Student: The target is a zinc finger CGNR domain-containing protein from Streptomyces, and the site is a mostly helical patch on its surface.

Target sequence: MGSEQETASWKDPADVVVDFVNTRADGAGHIERFGSGADLLRWARERDLLDDGAAVTDFDVLAARELREALRTVLLSHTDGQQTAALADAHERLRAASDRYPVRAVVAAGRVRLVPVAGGVPGLLGTVLAAAAETAHRDEWAWVKACSSPKCLYAFRDRTRNHSGRYCSPRCGSRMSMQALRERNKEDRA

Starting minibinder, 63 residues: VTYSDAQYDFLVGLAKRVRSDEERRDLAAALRKFARQDPDFARIMRERFAQNGLDYDEFMRGA

A model of the two together, with the target as the first chain:
Amino acid sequence: MGSEQETASWKDPADVVVDFVNTRADGAGHIERFGSGADLLRWARERDLLDDGAAVTDFDVLAARELREALRTVLLSHTDGQQTAALADAHERLRAASDRYPVRAVVAAGRVRLVPVAGGVPGLLGTVLAAAAETAHRDEWAWVKACSSPKCLYAFRDRTRNHSGRYCSPRCGSRMSMQALRERNKEDRA
Amino acid sequence: VTYSDAQYDFLVGLAKRVRSDEERRDLAAALRKFARQDPDFARIMRERFAQNGLDYDEFMRGA
């Protein structure tokens, strides 16, 4: 069995969304977790989202990656506040995903939970959508963001006092500051 | 393996959102794999692409 800290990563619905989005390869050394059905199954089993006998198809991989990219686009808009065509498209894709991966409310023992209707990968994707909805119900959705560094785009939770975080880490912030300085110096010499 | 109407609609949607040749090649490779698994896949996708203003054979070329 995993430790309490393994199950703690799923205690907070925002962490579910962050963990799912951060399966993407980037220019900062992160590897693609959804490269194949076997990769997706491995990632999901580590999190108890699929059992050992679950079939994971190449179609499922495409579906998981598509949802991830739509979510990442929305998370980036929380950082920069821009209303782009890409954001409008991402919202359309998320609306369509809600039809494909339905969730239902379970009201029991004085609690309300959102659970997926389907099993398998469609159910896993429904769990991610449920986590996004629960994050929004907690008034935390705006503070789940994607890093403003174009080579990174890693999802993070903005824990800054003023909710002004733009980078997933101090490292990405320092890199962008140095790039801005170099661009100013280049323009000054022109 | 057979695919539903909803799955074909999903795949056409992915093709419509492709923004680079790298993305096109990656999707085309997956579609080629599906075509090997289902003898009707390419025929159906060709029809669905055409209905959406896309050319399946052009999309698949060189991938």

How do they meet?

Tutor: Every structure and outcome here is predicted, not measured. Binder helix 1 sets Gln7, Phe10, Leu11 and Leu14 around the target's Phe59 and Leu62, and helix 2 adds Ala30 and Phe34. Binder Arg17 and Lys33 form salt bridges with target Glu66 and Asp58, respectively. This design is the current lead.

Student: The first mutant has Phe10 to His, Leu11 to Phe and Ala30 to Tyr. Phe10 touches target Phe59, Leu62, Ala63, Glu66 and Arg100, Leu11 meets target Phe59, and Ala30 target Leu62. Is it worse at binding than the current lead?

Tutor: Yes, it is predicted to be worse. His10 hydrogen-bonds to target Glu66 and Arg100 but leaves Leu62 and Ala63. The new bonds may not repay the lost hydrophobic packing, even though Tyr30 reaches more of the target.

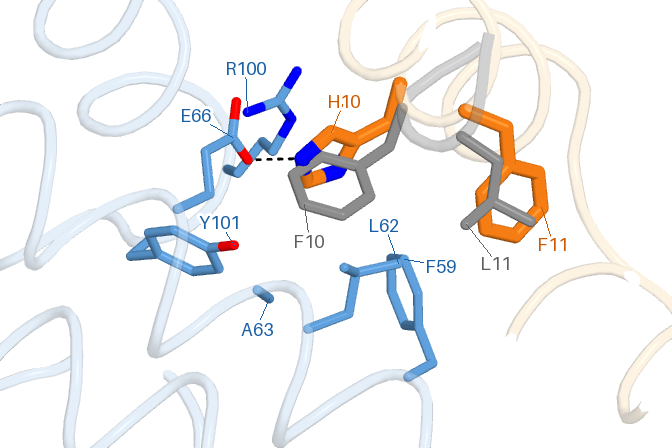
Phe10 to His and Leu11 to Phe, old side chains gray and new orange, with target residues including Phe59, Glu66 and Arg100 in blue. Only one of the repeated predictions is pictured each time, with dashes for its possible hydrogen bonds; some don't hold up in repeat predictions, and the text doesn't count them.

Student: Take Gln7 to Asp, Ala30 to Lys and Phe34 to His. Gln7 rests on target Phe59, Ala30 on target Leu62, and Phe34 on both plus Asp58. Is binding preserved?

Tutor: No, predicted binding is greatly reduced. Asp7 loses contact, His34 keeps only target Phe59, and Lys30 lies against target Asp58 and Leu62. Polar side chains probably cover this hydrophobic patch poorly.

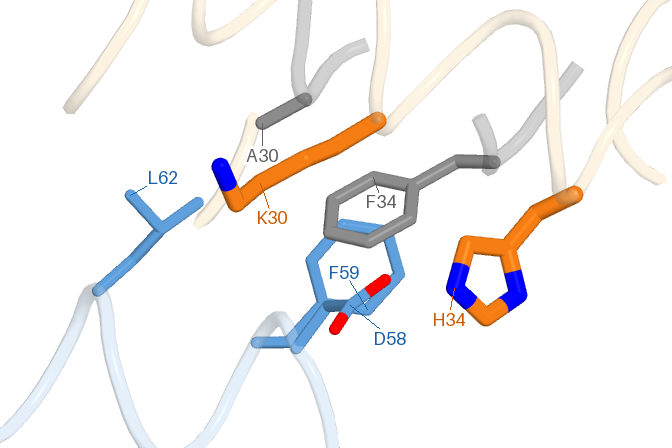
Phe34 to His and Ala30 to Lys, with target Asp58, Phe59 and Leu62.

Student: Both phenylalanines cover that patch, while Arg19 grazes target Asp89. With Phe10 to Glu, Arg19 to Asp and Phe34 to Tyr, would binding get stronger?

Tutor: No, it is expected to weaken sharply. The binder cannot be placed reliably, so its new contacts are unknown. A carboxylate beside target Glu66 is one plausible cost.

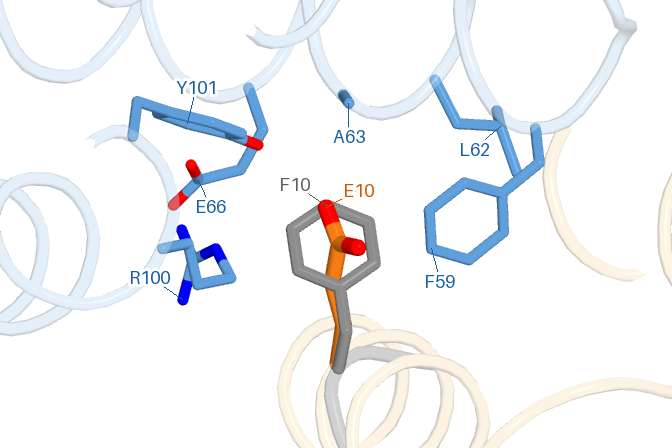
Phe10 to Glu, overlaid on the earlier pose, with target Phe59, Leu62, Glu66 and Arg100.

Student: I'm tempted to skip Tyr3 to Phe, Asp26 to Glu and Asn52 to Glu, since none of those residues holds a target contact. Would I miss a better binder?

Tutor: Yes, it is predicted to bind better, and all three edits enter the current lead. Glu26 just brushes target Arg65, the other two remain off the interface, and Lys33 loses its salt bridge. The contacts don't explain the gain.

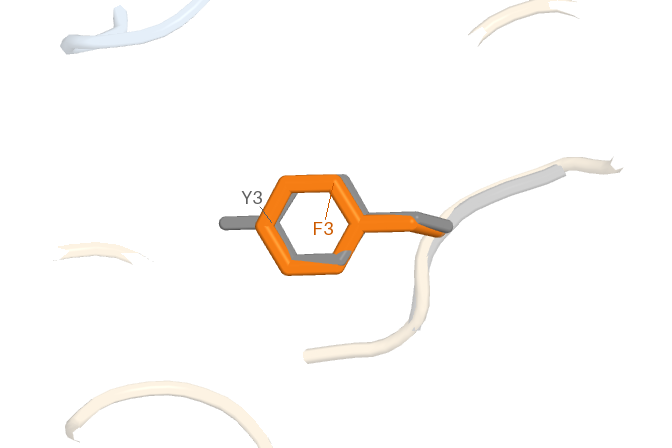
Tyr3 to Phe, with no target residue near enough to draw.

Student: Now Phe10 to Asp, Leu14 to Met and Arg19 to Ile. Phe10 here touches target Phe59, Ala63, Glu66 and Arg100, Leu14 meets target Leu62 and Glu66, and Arg19 is near target Arg93. Is this worse than the current lead?

Tutor: Yes, far worse in the prediction. Asp10 forms a salt bridge with target Arg100 but leaves Ala63 and Glu66, while Met14 keeps leucine's partners. A charge pair seems a poor substitute for the ring, though the other edits may contribute.

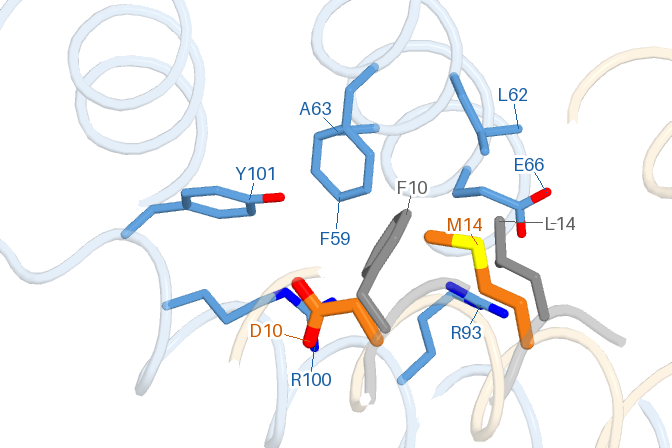
Phe10 to Asp and Leu14 to Met, with target Phe59, Leu62, Glu66 and Arg100.

Student: Phe10 and Leu11 share target Phe59, and Lys33 now only skims target Asp58. Does binding survive Phe10 to Met, Leu11 to Phe and Lys33 to Tyr?

Tutor: No, computed binding falls steeply, and no dependable arrangement emerges. Positions 10 and 11 remain hydrophobic, so shape may matter too.

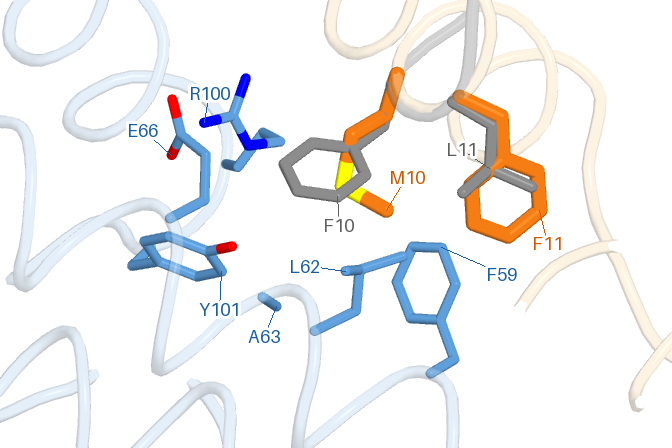
Phe10 to Met and Leu11 to Phe, overlaid on the earlier pose, with target Phe59, Leu62 and Arg100.

Student: Would Gln7 to Phe, Glu26 to Asp and Phe34 to Tyr strengthen binding? Gln7 and Phe34 both lean on target Phe59, and Glu26 brushes target Arg65.

Tutor: No, it is predicted to weaken greatly. The binder's placement is uncertain, so I can only guess that tyrosine's hydroxyl or the bulk of Phe7 fits badly.

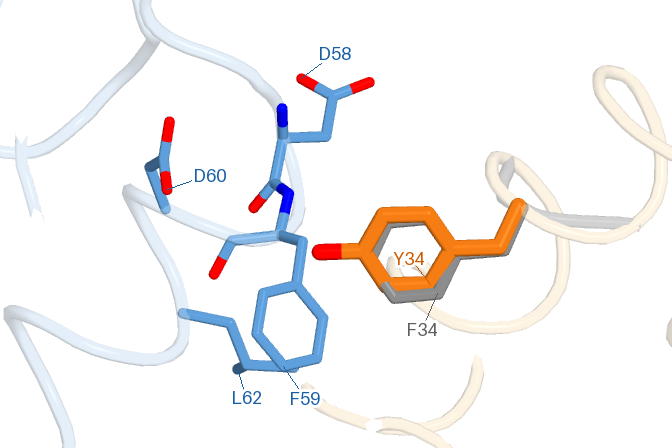
Phe34 to Tyr, overlaid on the earlier pose, with target Asp58, Phe59 and Leu62.

Student: Consider Gln7 to Asp, Arg17 to His and Gln37 to Phe. Gln7 touches target Phe59, Arg17 pairs with target Glu66, and Gln37 hydrogen-bonds to target Asp58. Would this mutant lose grip?

Tutor: Yes, its modelled grip loosens greatly. Asp7 still touches target Phe59, but His17 trades the salt bridge for a hydrogen bond to target Asp89, and Phe37 finds no partner. Losing both original polar links probably hurts.

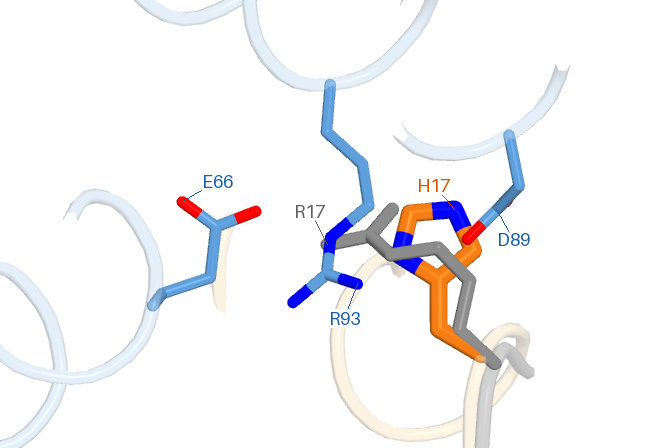
Arg17 to His, with target Glu66, Asp89 and Arg93.

Student: I'm tempted to skip Leu11 to Phe, Glu26 to Ile and Phe34 to Tyr. Leu11 and Phe34 meet target Phe59, and Glu26 grazes target Arg65. Would I miss a better binder?

Tutor: No, predicted binding declines sharply. The binder shifts, with Ile26 against target Asp58 and Leu62, and Tyr34 scarcely reaching target Phe59. Larger rings may push it out of register.

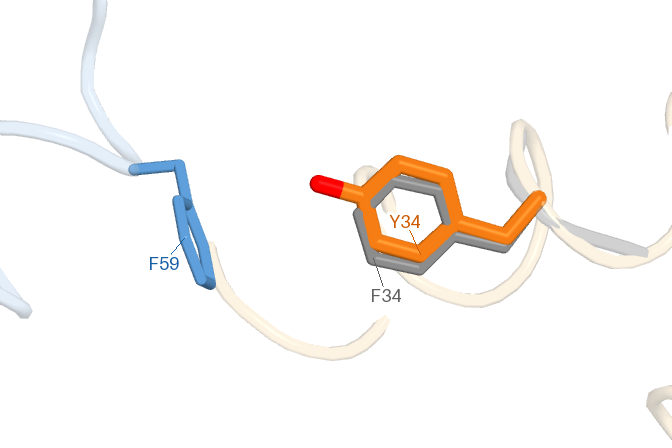
Phe34 to Tyr beside target Phe59, with the old binder overlaid on the new pose.

Student: Ala30 now only grazes target Leu62, Gln37 hydrogen-bonds to target Asp58, and binder Leu54 has no steady contact. Would Ala30 to Val, Gln37 to Glu and Leu54 to Met loosen the grip?

Tutor: No, the predicted grip tightens, and this mutant becomes the current lead. Val30 settles against target Leu62, and Lys33 regains its salt bridge to target Asp58, although Glu37 puts a like charge nearby. Valine plausibly fills a small gap, but its effect isn't isolated.

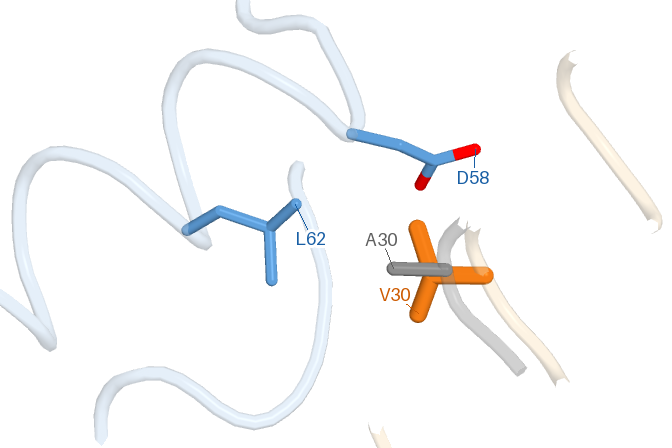
Ala30 to Val, with target Asp58 and Leu62.

Student: Val1 to Met, Arg19 to Lys and Arg61 to Lys alter binder loop residues with no steady target contact. Is this mutant worse than the current lead?

Tutor: No, their predicted binding is comparable, and the current lead stays. The replacements also sit clear of the target, which probably explains it.

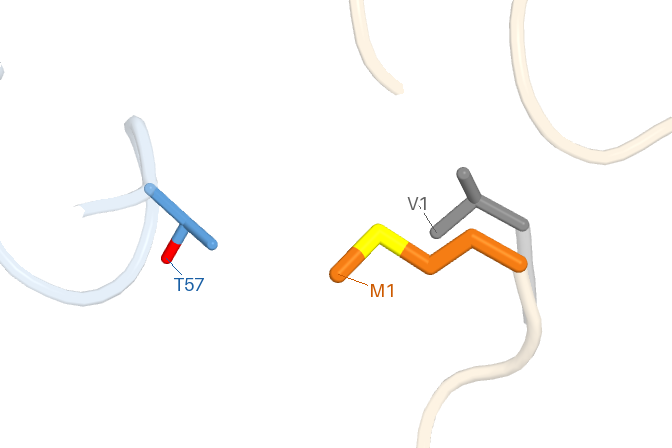
Val1 to Met, with target Thr57.

Student: Phe10, Leu14 and Arg17 all engage target Glu66, and the first two also cover target Leu62. Is binding preserved with Phe10 to His, Leu14 to Arg and Arg17 to Asp?

Tutor: No, it is predicted to be much reduced. Arg14 takes over the salt bridge and His10 makes hydrogen bonds, but neither covers target Leu62, and Asp17 hardly reaches target Arg93. Even new salt bridges elsewhere apparently cannot replace that packing.

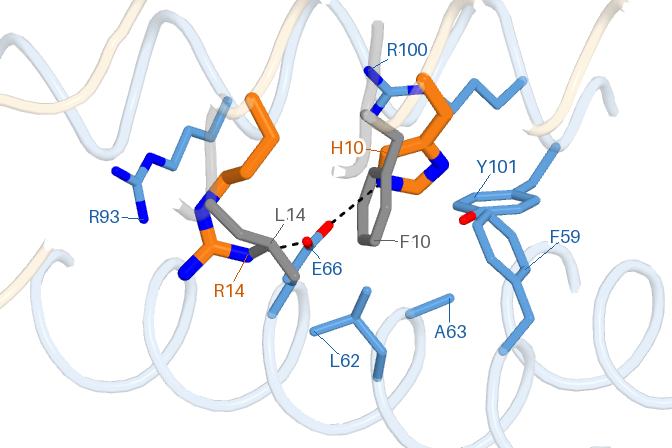
Phe10 to His and Leu14 to Arg, with target Leu62, Glu66, Arg93 and Arg100.

Student: Would Val1 to Pro, Arg17 to Trp and Val30 to Leu make binding stronger? Val1 is free, Arg17 pairs with target Glu66, and Val30 touches target Leu62.

Tutor: No, it is expected to get far weaker. Trp17 lies along target Asp89, Glu92 and Arg93, without the salt bridge. Leu30 still meets target Leu62, but binder Leu27 loses its contact there. Lost charge pairing or crowding could be responsible.

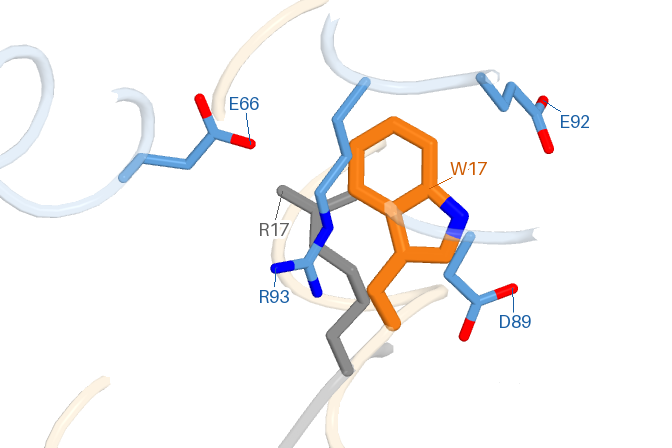
Arg17 to Trp, with target Glu66, Asp89, Glu92 and Arg93.

Student: Phe3 has no partner, Leu11 touches target Phe59, and Arg17 bridges to target Glu66. If I pass over Phe3 to Leu, Leu11 to Glu and Arg17 to Gln, do I miss a better binder?

Tutor: No, computed binding drops steeply, with no trustworthy placement. Putting a charge against the target's ring while removing a salt bridge is a likely cause.

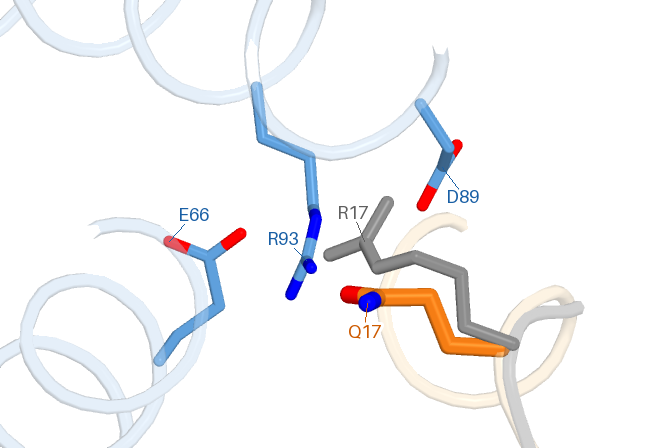
Arg17 to Gln, overlaid on the earlier pose, with target Glu66, Asp89 and Arg93.

Student: Would Phe10 to Gln, Glu26 to Ala and Leu27 to Met cost grip? Phe10 spans the central patch, Glu26 skims target Arg65, and Leu27 rests on target Leu62.

Tutor: Yes, the modelled grip is far looser. The binder shifts, Gln10 keeps only target Phe59, and Met27 hardly reaches target Leu62. This again suggests that hydrophobic coverage matters.

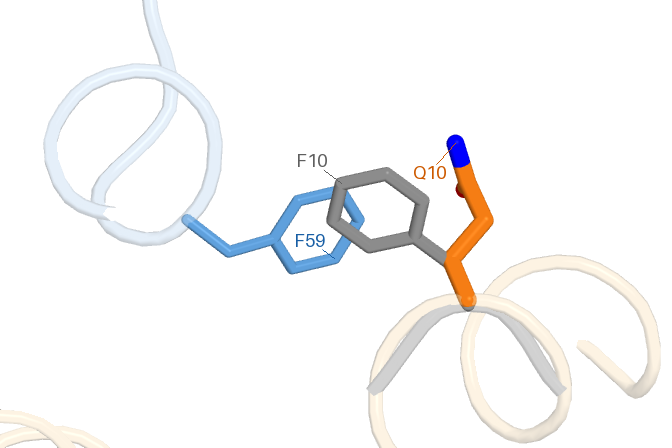
Phe10 to Gln beside target Phe59, with the old binder overlaid on the new pose.

Student: Next are Phe3 to Tyr, Lys33 to His and Glu37 to His. Phe3 is free, Lys33 pairs with target Asp58, and Glu37 sits near that same acid. Is this worse than the current lead?

Tutor: Yes, it is predicted to be far worse. His37 removes the like charge, but His33 offers target Asp58 only a hydrogen bond, and Leu27 leaves target Leu62. Helix 2 may be less well anchored, though an earlier mutant improves while losing this salt bridge.

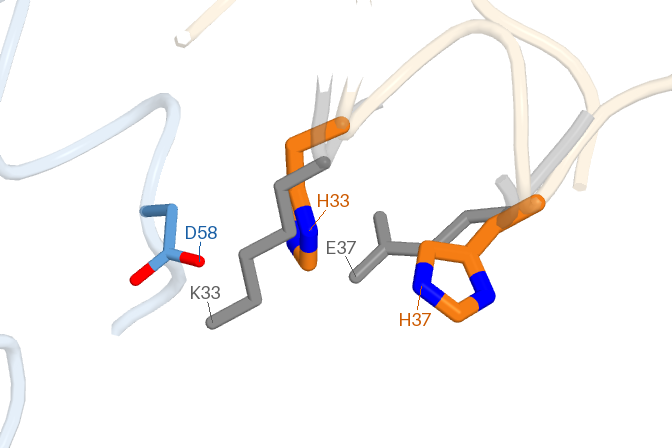
Lys33 to His and Glu37 to His, with target Asp58.

Student: Leu14 touches target Leu62 and Glu66, Val18 has no steady contact, and Glu26 brushes target Arg65. Is binding preserved with Leu14 to Ile, Val18 to Ala and Glu26 to Asp?

Tutor: No, predicted binding is reduced. Ile14 and Phe10 both lose target Leu62, and Asp26 makes no contact. Isoleucine branches nearer the backbone, which may spoil the fit.

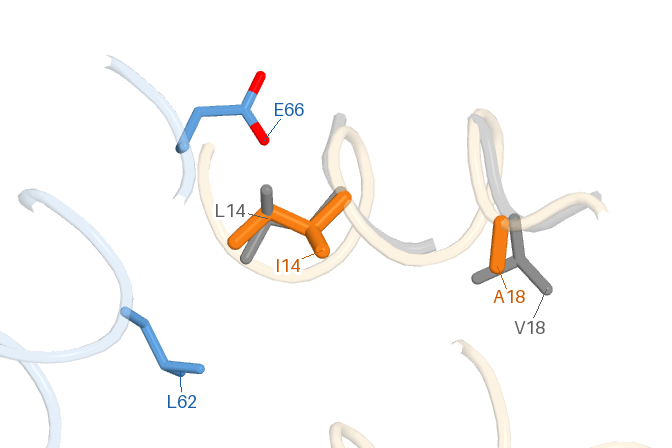
Leu14 to Ile and Val18 to Ala, with target Leu62 and Glu66.

Student: Which design comes out best overall?

Tutor: The current lead, predicted to bind far better than the start. It carries Tyr3 to Phe, Asp26 to Glu, Ala30 to Val, Gln37 to Glu, Asn52 to Glu and Leu54 to Met.

Its sequence: VTFSDAQYDFLVGLAKRVRSDEERRELAAVLRKFAREDPDFARIMRERFAQEGMDYDEFMRGA

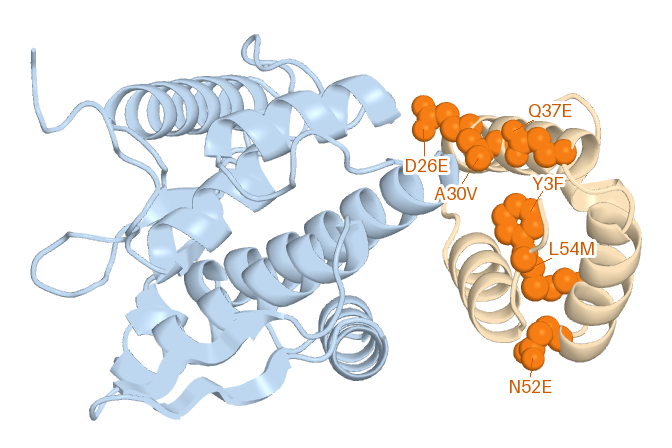
The final complex, target pale blue and binder pale orange, with side chains that differ from the start as orange spheres.

Student: So what does this target want from a binder?

Tutor: The predictions favor closely fitted hydrophobic cover over the target's Phe59 and Leu62. On the binder, that means phenylalanine at 10 and 34, leucine at 11, 14 and 27, a compact valine at 30, and Gln7 alongside. They also favor positive charges on the flanks, with Arg17 facing target Glu66 and Lys33 facing target Asp58.

They disfavor polar or charged replacements in the hydrophobic center, even those that add hydrogen bonds or salt bridges, as well as extra bulk at 11, 30 or 34 and removal of either flanking charge. Because the edits come in groups, each preference at a single position remains an inference.